A nanobody against an actinomycete cyclase

A tryptophan, set in a helix among methionine and valine side chains, marked the site we will look at. It belonged to our target, a cyclase from Actinomycetes, and the binder was a nanobody. Every structure was predicted, and every binding change was computed from those predictions, not measured.

The target sequence was: MFALQIEHAVKDFDMWKAVFDRDPADRAGSGVVAYRIGRPVEDEKYIVVELDFERRDQAEAFLAKLRSSVWDSPDVAPALAGSPQTRVIELVR

The starting nanobody was: QLQLVESGGGLVQAGGSMRLSCAASRNVGFDMMGWHRQAPGKQRELVAKIIGDRTDYADSVKGRFTISRDNTKNTVYLQMNSLKVEDTAVYYCAALSWLSAGAYWGQGTQVTVSS

A model of the two together, with the target as the first chain:
């Protein structure tokens, strides 16, 4: 079992949640079998999302889809303040 | 960095039609895209939004305005029909992603409806 972790600041959680719930990237069609959304206890303007996949290649493919559609520019992809942090992890036990 | 550039505004007579375009610097197929407007002395208000195949409209424009997009051109449109003088405003394109901290905005395009 593998997970894609995504975290970043948000200015308005309810607006963020509305977009997330519409599932524009098609989580289920991309192999996400479960997910959870959290916020740091002391910081309601920051989100942590964890998306579960059966295989590593599914998690990496979904991350690549998100990167190609949201984070990469045609000419330049500079580091930006507030950019999402992402990690693919293996879930042990 | 997402850049949004509006075009298509100008002067139009009441009852007329106009189409606004919003060119995005990247694919926005996963974004919630919207048109907002701000009349002089008023707060900016949502006019229309689109995410996936779902659209929503402010009551004041339902039946007259249509939001659409062409993901192959990274462009969002606002078709405005049966224009009224009260539709006069600066129209702004906006994009919101669940992968960003907040919305991105264009510079705006002026729409002026004369009687």
């Amino acid at each position: 079992m593998f997970a894609l972790q995504i975290e970043h600041a948000v200015k308005d959680f309810d607006m963020w949640k509305a977009v997330f719930d519409r599932d524009p990237a098609d989580r289920a069609g991309s192999g996400v079998v479960a997910y959870r959304i959290g916020r740091p206890v002391e910081d309601e303007k920051y989100i942590v999302v964890e998306l579960d996949f059966e295989r590593r290649d599914q998690a990496e493919a979904f991350l690549a889809k998100l990167r190609s559609s949201v984070w990469d520019s045609p000419d330049v992809a500079p580091a930006l303040a507030g950019s999402p942090q992402t990690r693919v992890i293996e879930l042990v036990r | 960095q997402l850049q949004l550039v509006e075009s298509g505004g100008g002067l139009v007579q009441a009852g007329g039609s106009m189409r606004l375009s919003c060119a995005a610097s990247r694919n926005v197929g996963f974004d919630m895209m919207g048109w907002h407007r701000q009349a002089p002395g008023k707060q900016r208000e949502l006019v229309a939004k689109i995410i996936g195949d779902r659209t929503d409209y402010a009551d004041s424009v339902k039946g007259r305005f249509t939001i659409s997009r062409d993901n192959t051109k990274n462009t969002v449109y606002l078709q405005m029909n049966s224009l009224k003088v009260e539709d006069t405003a600066v129209y702004y394109c906006a994009a919101l992603s669940w992968l960003s901290a907040g919305a991105y905005w264009g510079q705006g395009t002026q729409v002026t409806v004369s009687s």

Numbering ran sequentially along each chain, without an antibody scheme. Each candidate was made from the best design so far, the baseline, and only improvements were carried forward.

We began with L99F, in the binder's CDR3 loop. The starting design had no reliable pose, so the leucine's partners were unknown. The variant's predicted affinity for the target decreased. It could not be placed reliably either, leaving no contacts to explain why.

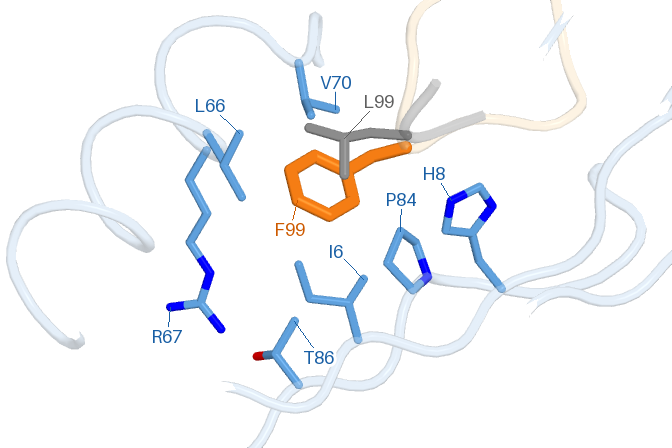
L99F is shown with the old side chain gray, the new one orange, and target residues, including H8, V70 and P84, blue. Each close-up shows one of several predicted models, with close polar atoms joined by dashes; the text counts only contacts that most of the models share.

R54Y+L99V swapped a CDR2 arginine for tyrosine and shortened that same leucine, both without known partners. Predicted binding was worse than the baseline's. The pose remained uncertain, and neither mutation could be blamed alone.

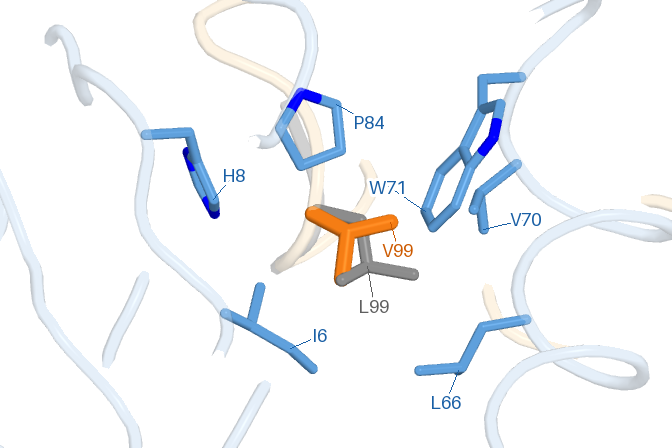
L99V is shown with target H8, V70 and W71.

A101G removed a methyl group from CDR3, again with no contacts to go on. Once it was introduced, the nanobody became a tighter binder in the model, and this became the baseline. A credible pose emerged, with the glycine just grazing target D12, M15 and the helix tryptophan, W16. Glycine perhaps relieved crowding or allowed a backbone shape that alanine disfavored.

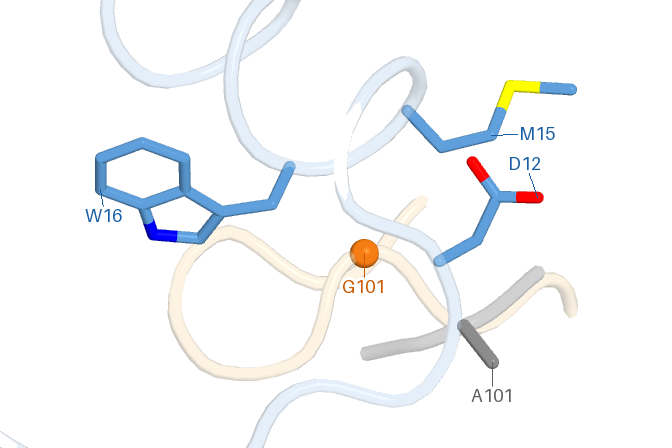
A101G is shown with target D12, M15 and W16, the old binder laid onto the new pose.

N27D put a negative charge on a CDR1 asparagine that rested against target S69. Predicted affinity decreased sharply, and the pose became uncertain. Aspartate has nearly the same shape, so the charge or the lost amide was the likely cause.

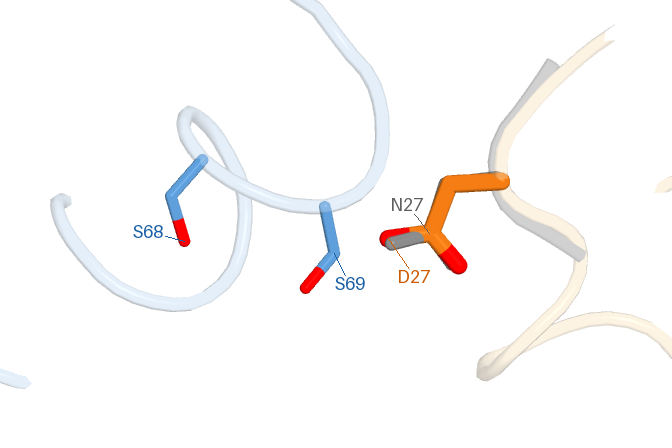
N27D is shown with target S68 and S69.

Next door, R26L replaced an arginine lying against target S73 and D75. Modelled binding was far worse than the baseline's, with no dependable pose. A long, positive side chain plausibly suited that polar, acidic patch better than leucine did.

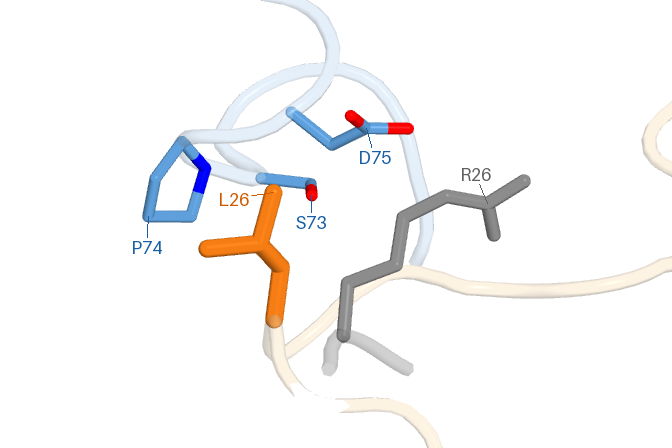
R26L is laid onto the earlier pose beside target S73, P74 and D75.

W98M changed a CDR3 tryptophan that touched target V19, P24, L66 and V70 and made a backbone hydrogen bond to target W16. The nanobody became a weaker predicted binder. The pose shifted, and methionine kept the hydrogen bond and both valines but lost P24 and L66. The broad ring apparently spanned more of this hydrophobic surface than a slender chain could.

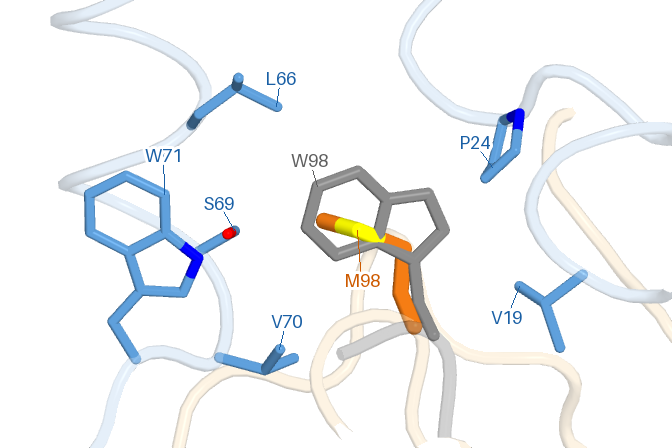
W98M is shown with target V19, P24, L66 and V70.

N27R placed a long, positive side chain where asparagine met target S69. Computed affinity decreased steeply, and no trustworthy pose remained. With both charges disfavored, this position seemed to prefer something compact and neutral, though its lone contact hardly explained so large a loss.

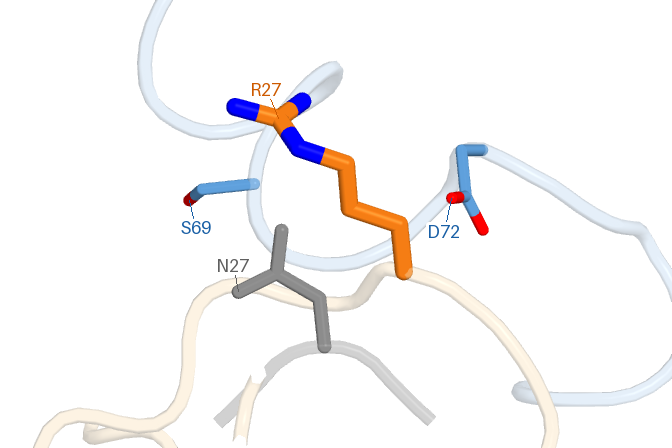
N27R is shown with target S69 and D72.

The next candidate made L99F on the baseline carrying G101, where the leucine touched target H8, V70 and W71. Predicted binding was better than the baseline's, and the mutation was kept. Phenylalanine retained H8 and V70 and exchanged W71 for target P84, while binder N27 lost its contact with target S69. The same mutation had hurt the starting design, so the larger ring probably paid off only once glycine let the loop settle.

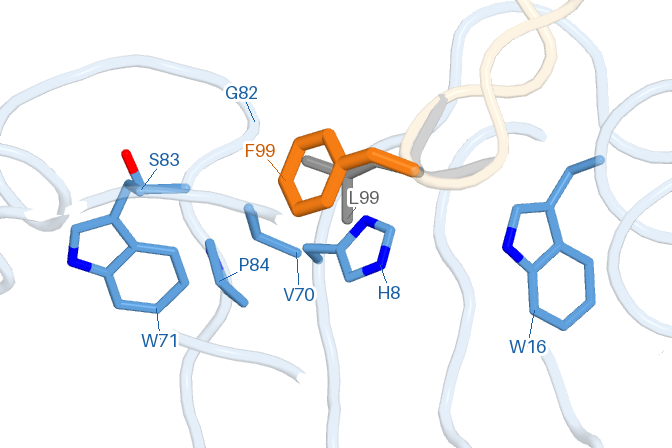
L99F is shown with target H8, V70, W71 and P84.

F30I replaced a CDR1 phenylalanine nestled among target P24, A25, K65, L66 and S69. The nanobody became a much weaker binder in the model and could no longer be placed with confidence. Either the missing ring or isoleucine's branch near the backbone might have been responsible.

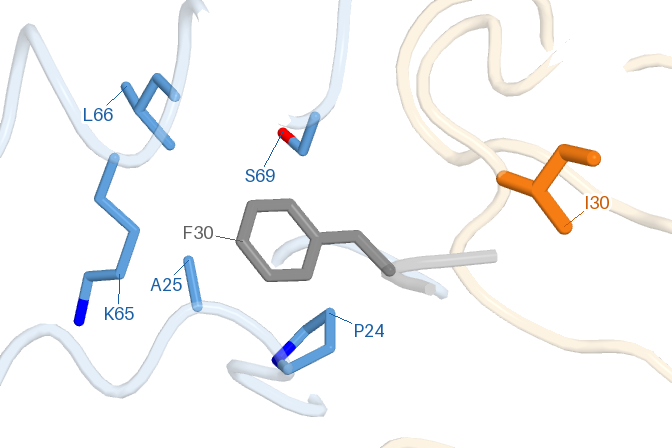
F30I is laid onto the earlier pose beside target P24, A25, K65, L66 and S69.

F30L offered leucine to those same target residues. Predicted affinity was about maintained, and the baseline kept its phenylalanine. Leucine still reached P24, A25 and S69, though not K65 or L66. The ring therefore looked dispensable, and isoleucine's trouble more likely lay in where it branched.

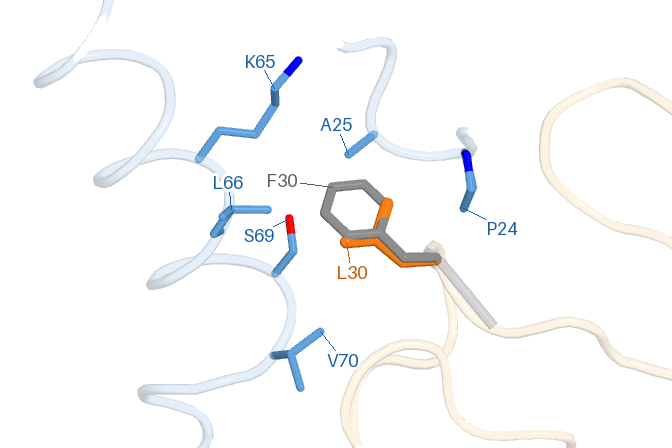
F30L is shown with target P24, A25, K65, L66 and S69.

G29R+S100D changed two loops. The CDR1 glycine had no steady partner, while the CDR3 serine touched target K11 and formed backbone-to-backbone hydrogen bonds with target K11 and D12. Computed binding was better than the baseline's, and both mutations went forward. Arginine made a hydrogen bond to target S69, and aspartate kept the serine's contacts while adding target V10. The new bond, or an acid near the lysine, may have helped, but neither mutation was tested alone.

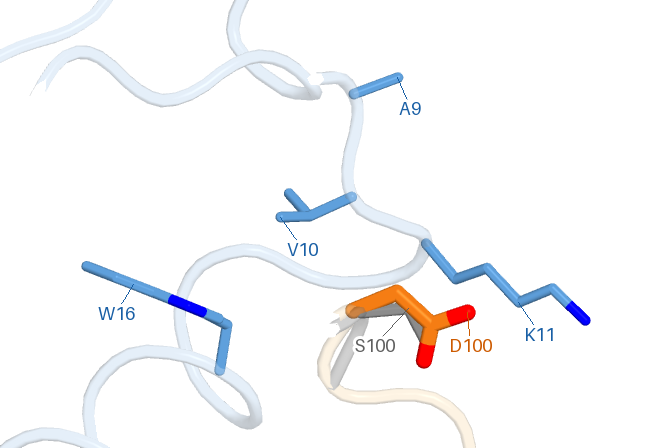
S100D is shown with target A9, V10, K11 and W16.

D100W+G101N replaced that aspartate, which lay along target V10 to D12, and the glycine that skimmed target D12, M15 and W16. Predicted affinity decreased greatly, leaving no reliable pose. Added bulk may have disrupted the backbone pairing, although the two effects could not be separated.

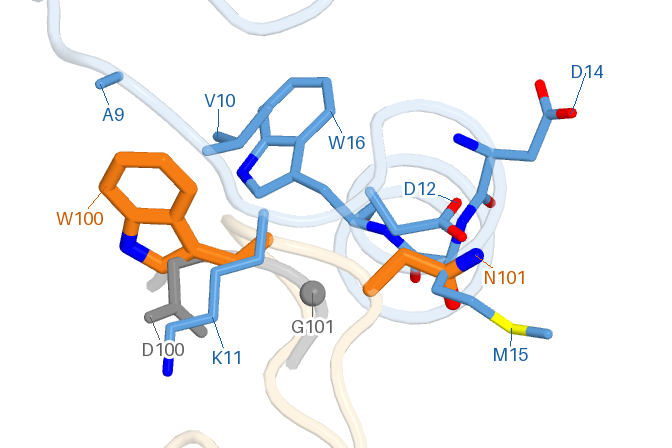
D100W+G101N is laid onto the earlier pose beside target V10, K11, D12, M15 and W16.

G101W changed only the glycine, with its faint contacts at the start of the target helix. The nanobody became a far weaker predicted binder, without a convincing pose. Together with glycine's advantage over alanine, this suggested that the loop had little tolerance for a side chain here.

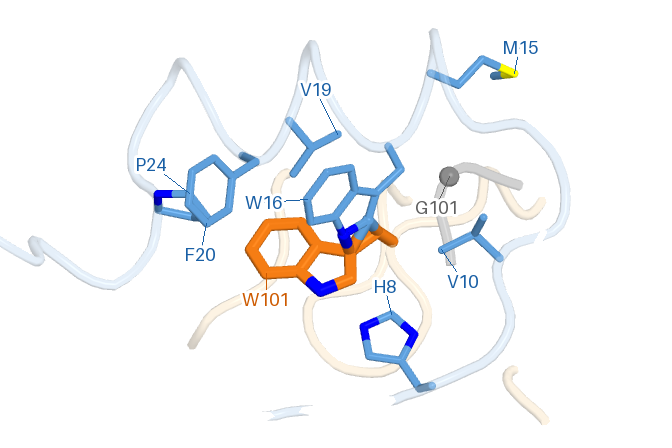
G101W is shown with target M15, W16 and V19.

L96N put a polar amide in place of a CDR3 leucine that leaned on target M15 and V19. Modelled binding was worse than the baseline's. Asparagine kept only M15, while binder I51 picked up V19. Those greasy target side chains presumably favored a hydrocarbon partner.

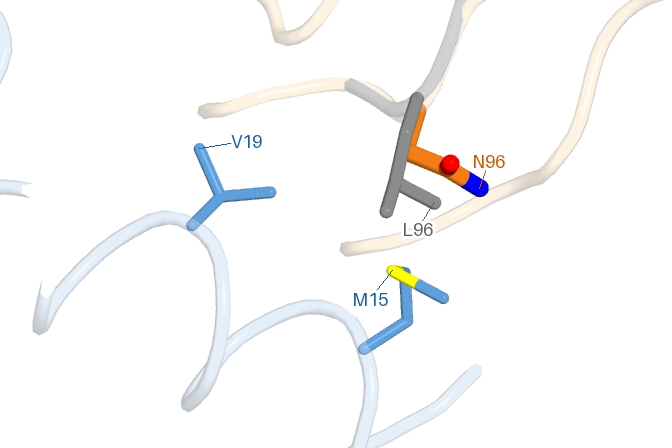
L96N is shown with target M15 and V19.

F99Q replaced the phenylalanine, which in the current baseline touched target H8, V70, W71, L80 and P84. Computed affinity decreased sharply, and the pose was no longer dependable. Glutamine probably could not fill this largely hydrophobic pocket or repay the cost of burying its amide.

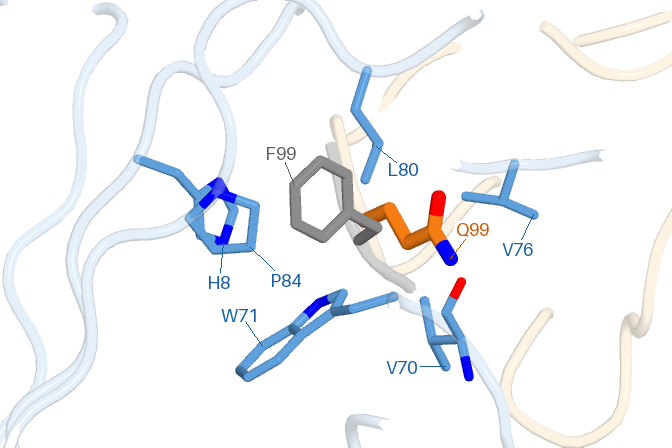
F99Q is laid onto the earlier pose beside target H8, V70, W71, L80 and P84.

S97I enlarged a CDR3 serine that only brushed target V19. Once it was introduced, the nanobody became a weaker binder in the model. Isoleucine still scarcely reached V19, although binder M32 gained a contact there. These contacts did not explain the loss.

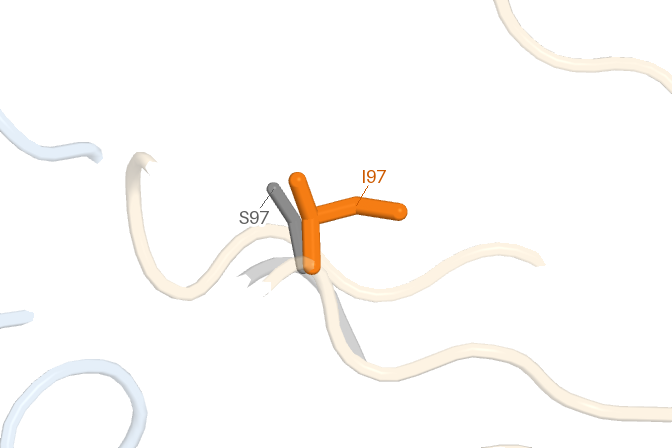
S97I is shown with no target residue close enough to be drawn.

The best design overall carried G29R+L99F+S100D+A101G. Its predicted binding was far better than the starting nanobody's, and its interface was modelled with moderate confidence.

Its sequence was: QLQLVESGGGLVQAGGSMRLSCAASRNVRFDMMGWHRQAPGKQRELVAKIIGDRTDYADSVKGRFTISRDNTKNTVYLQMNSLKVEDTAVYYCAALSWFDGGAYWGQGTQVTVSS

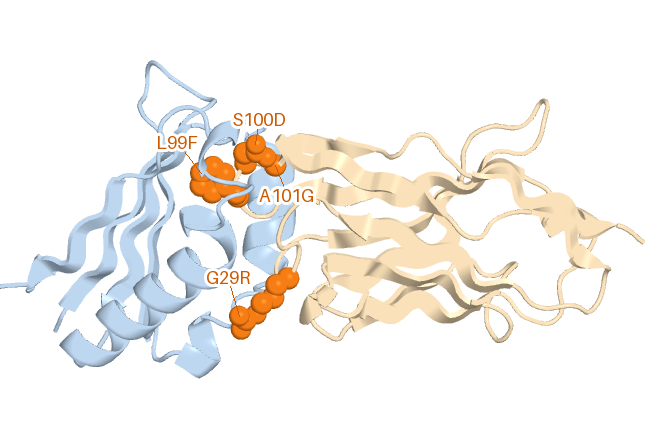
The final complex is shown with the target pale blue, the binder pale orange and the mutated side chains as orange spheres.

So what did this target want? The predictions favored a hydrophobic core in the binder's CDR3: leucine at 96 against target M15 and V19, tryptophan at 98 spanning target V19, P24, L66 and V70, and phenylalanine at 99 among target H8, W71 and P84. That phenylalanine helped only with glycine at 101. Between them, position 100 paired its backbone with target K11 and D12, and aspartate there was favored together with arginine at 29.

In CDR1, the predictions favored arginine at 26, asparagine at 27, and phenylalanine or leucine at 30. They argued against leucine at 26, either charge at 27, isoleucine at 30 or 97, a slimmer side chain at 98, polar amides at 96 or 99, and added bulk at 101.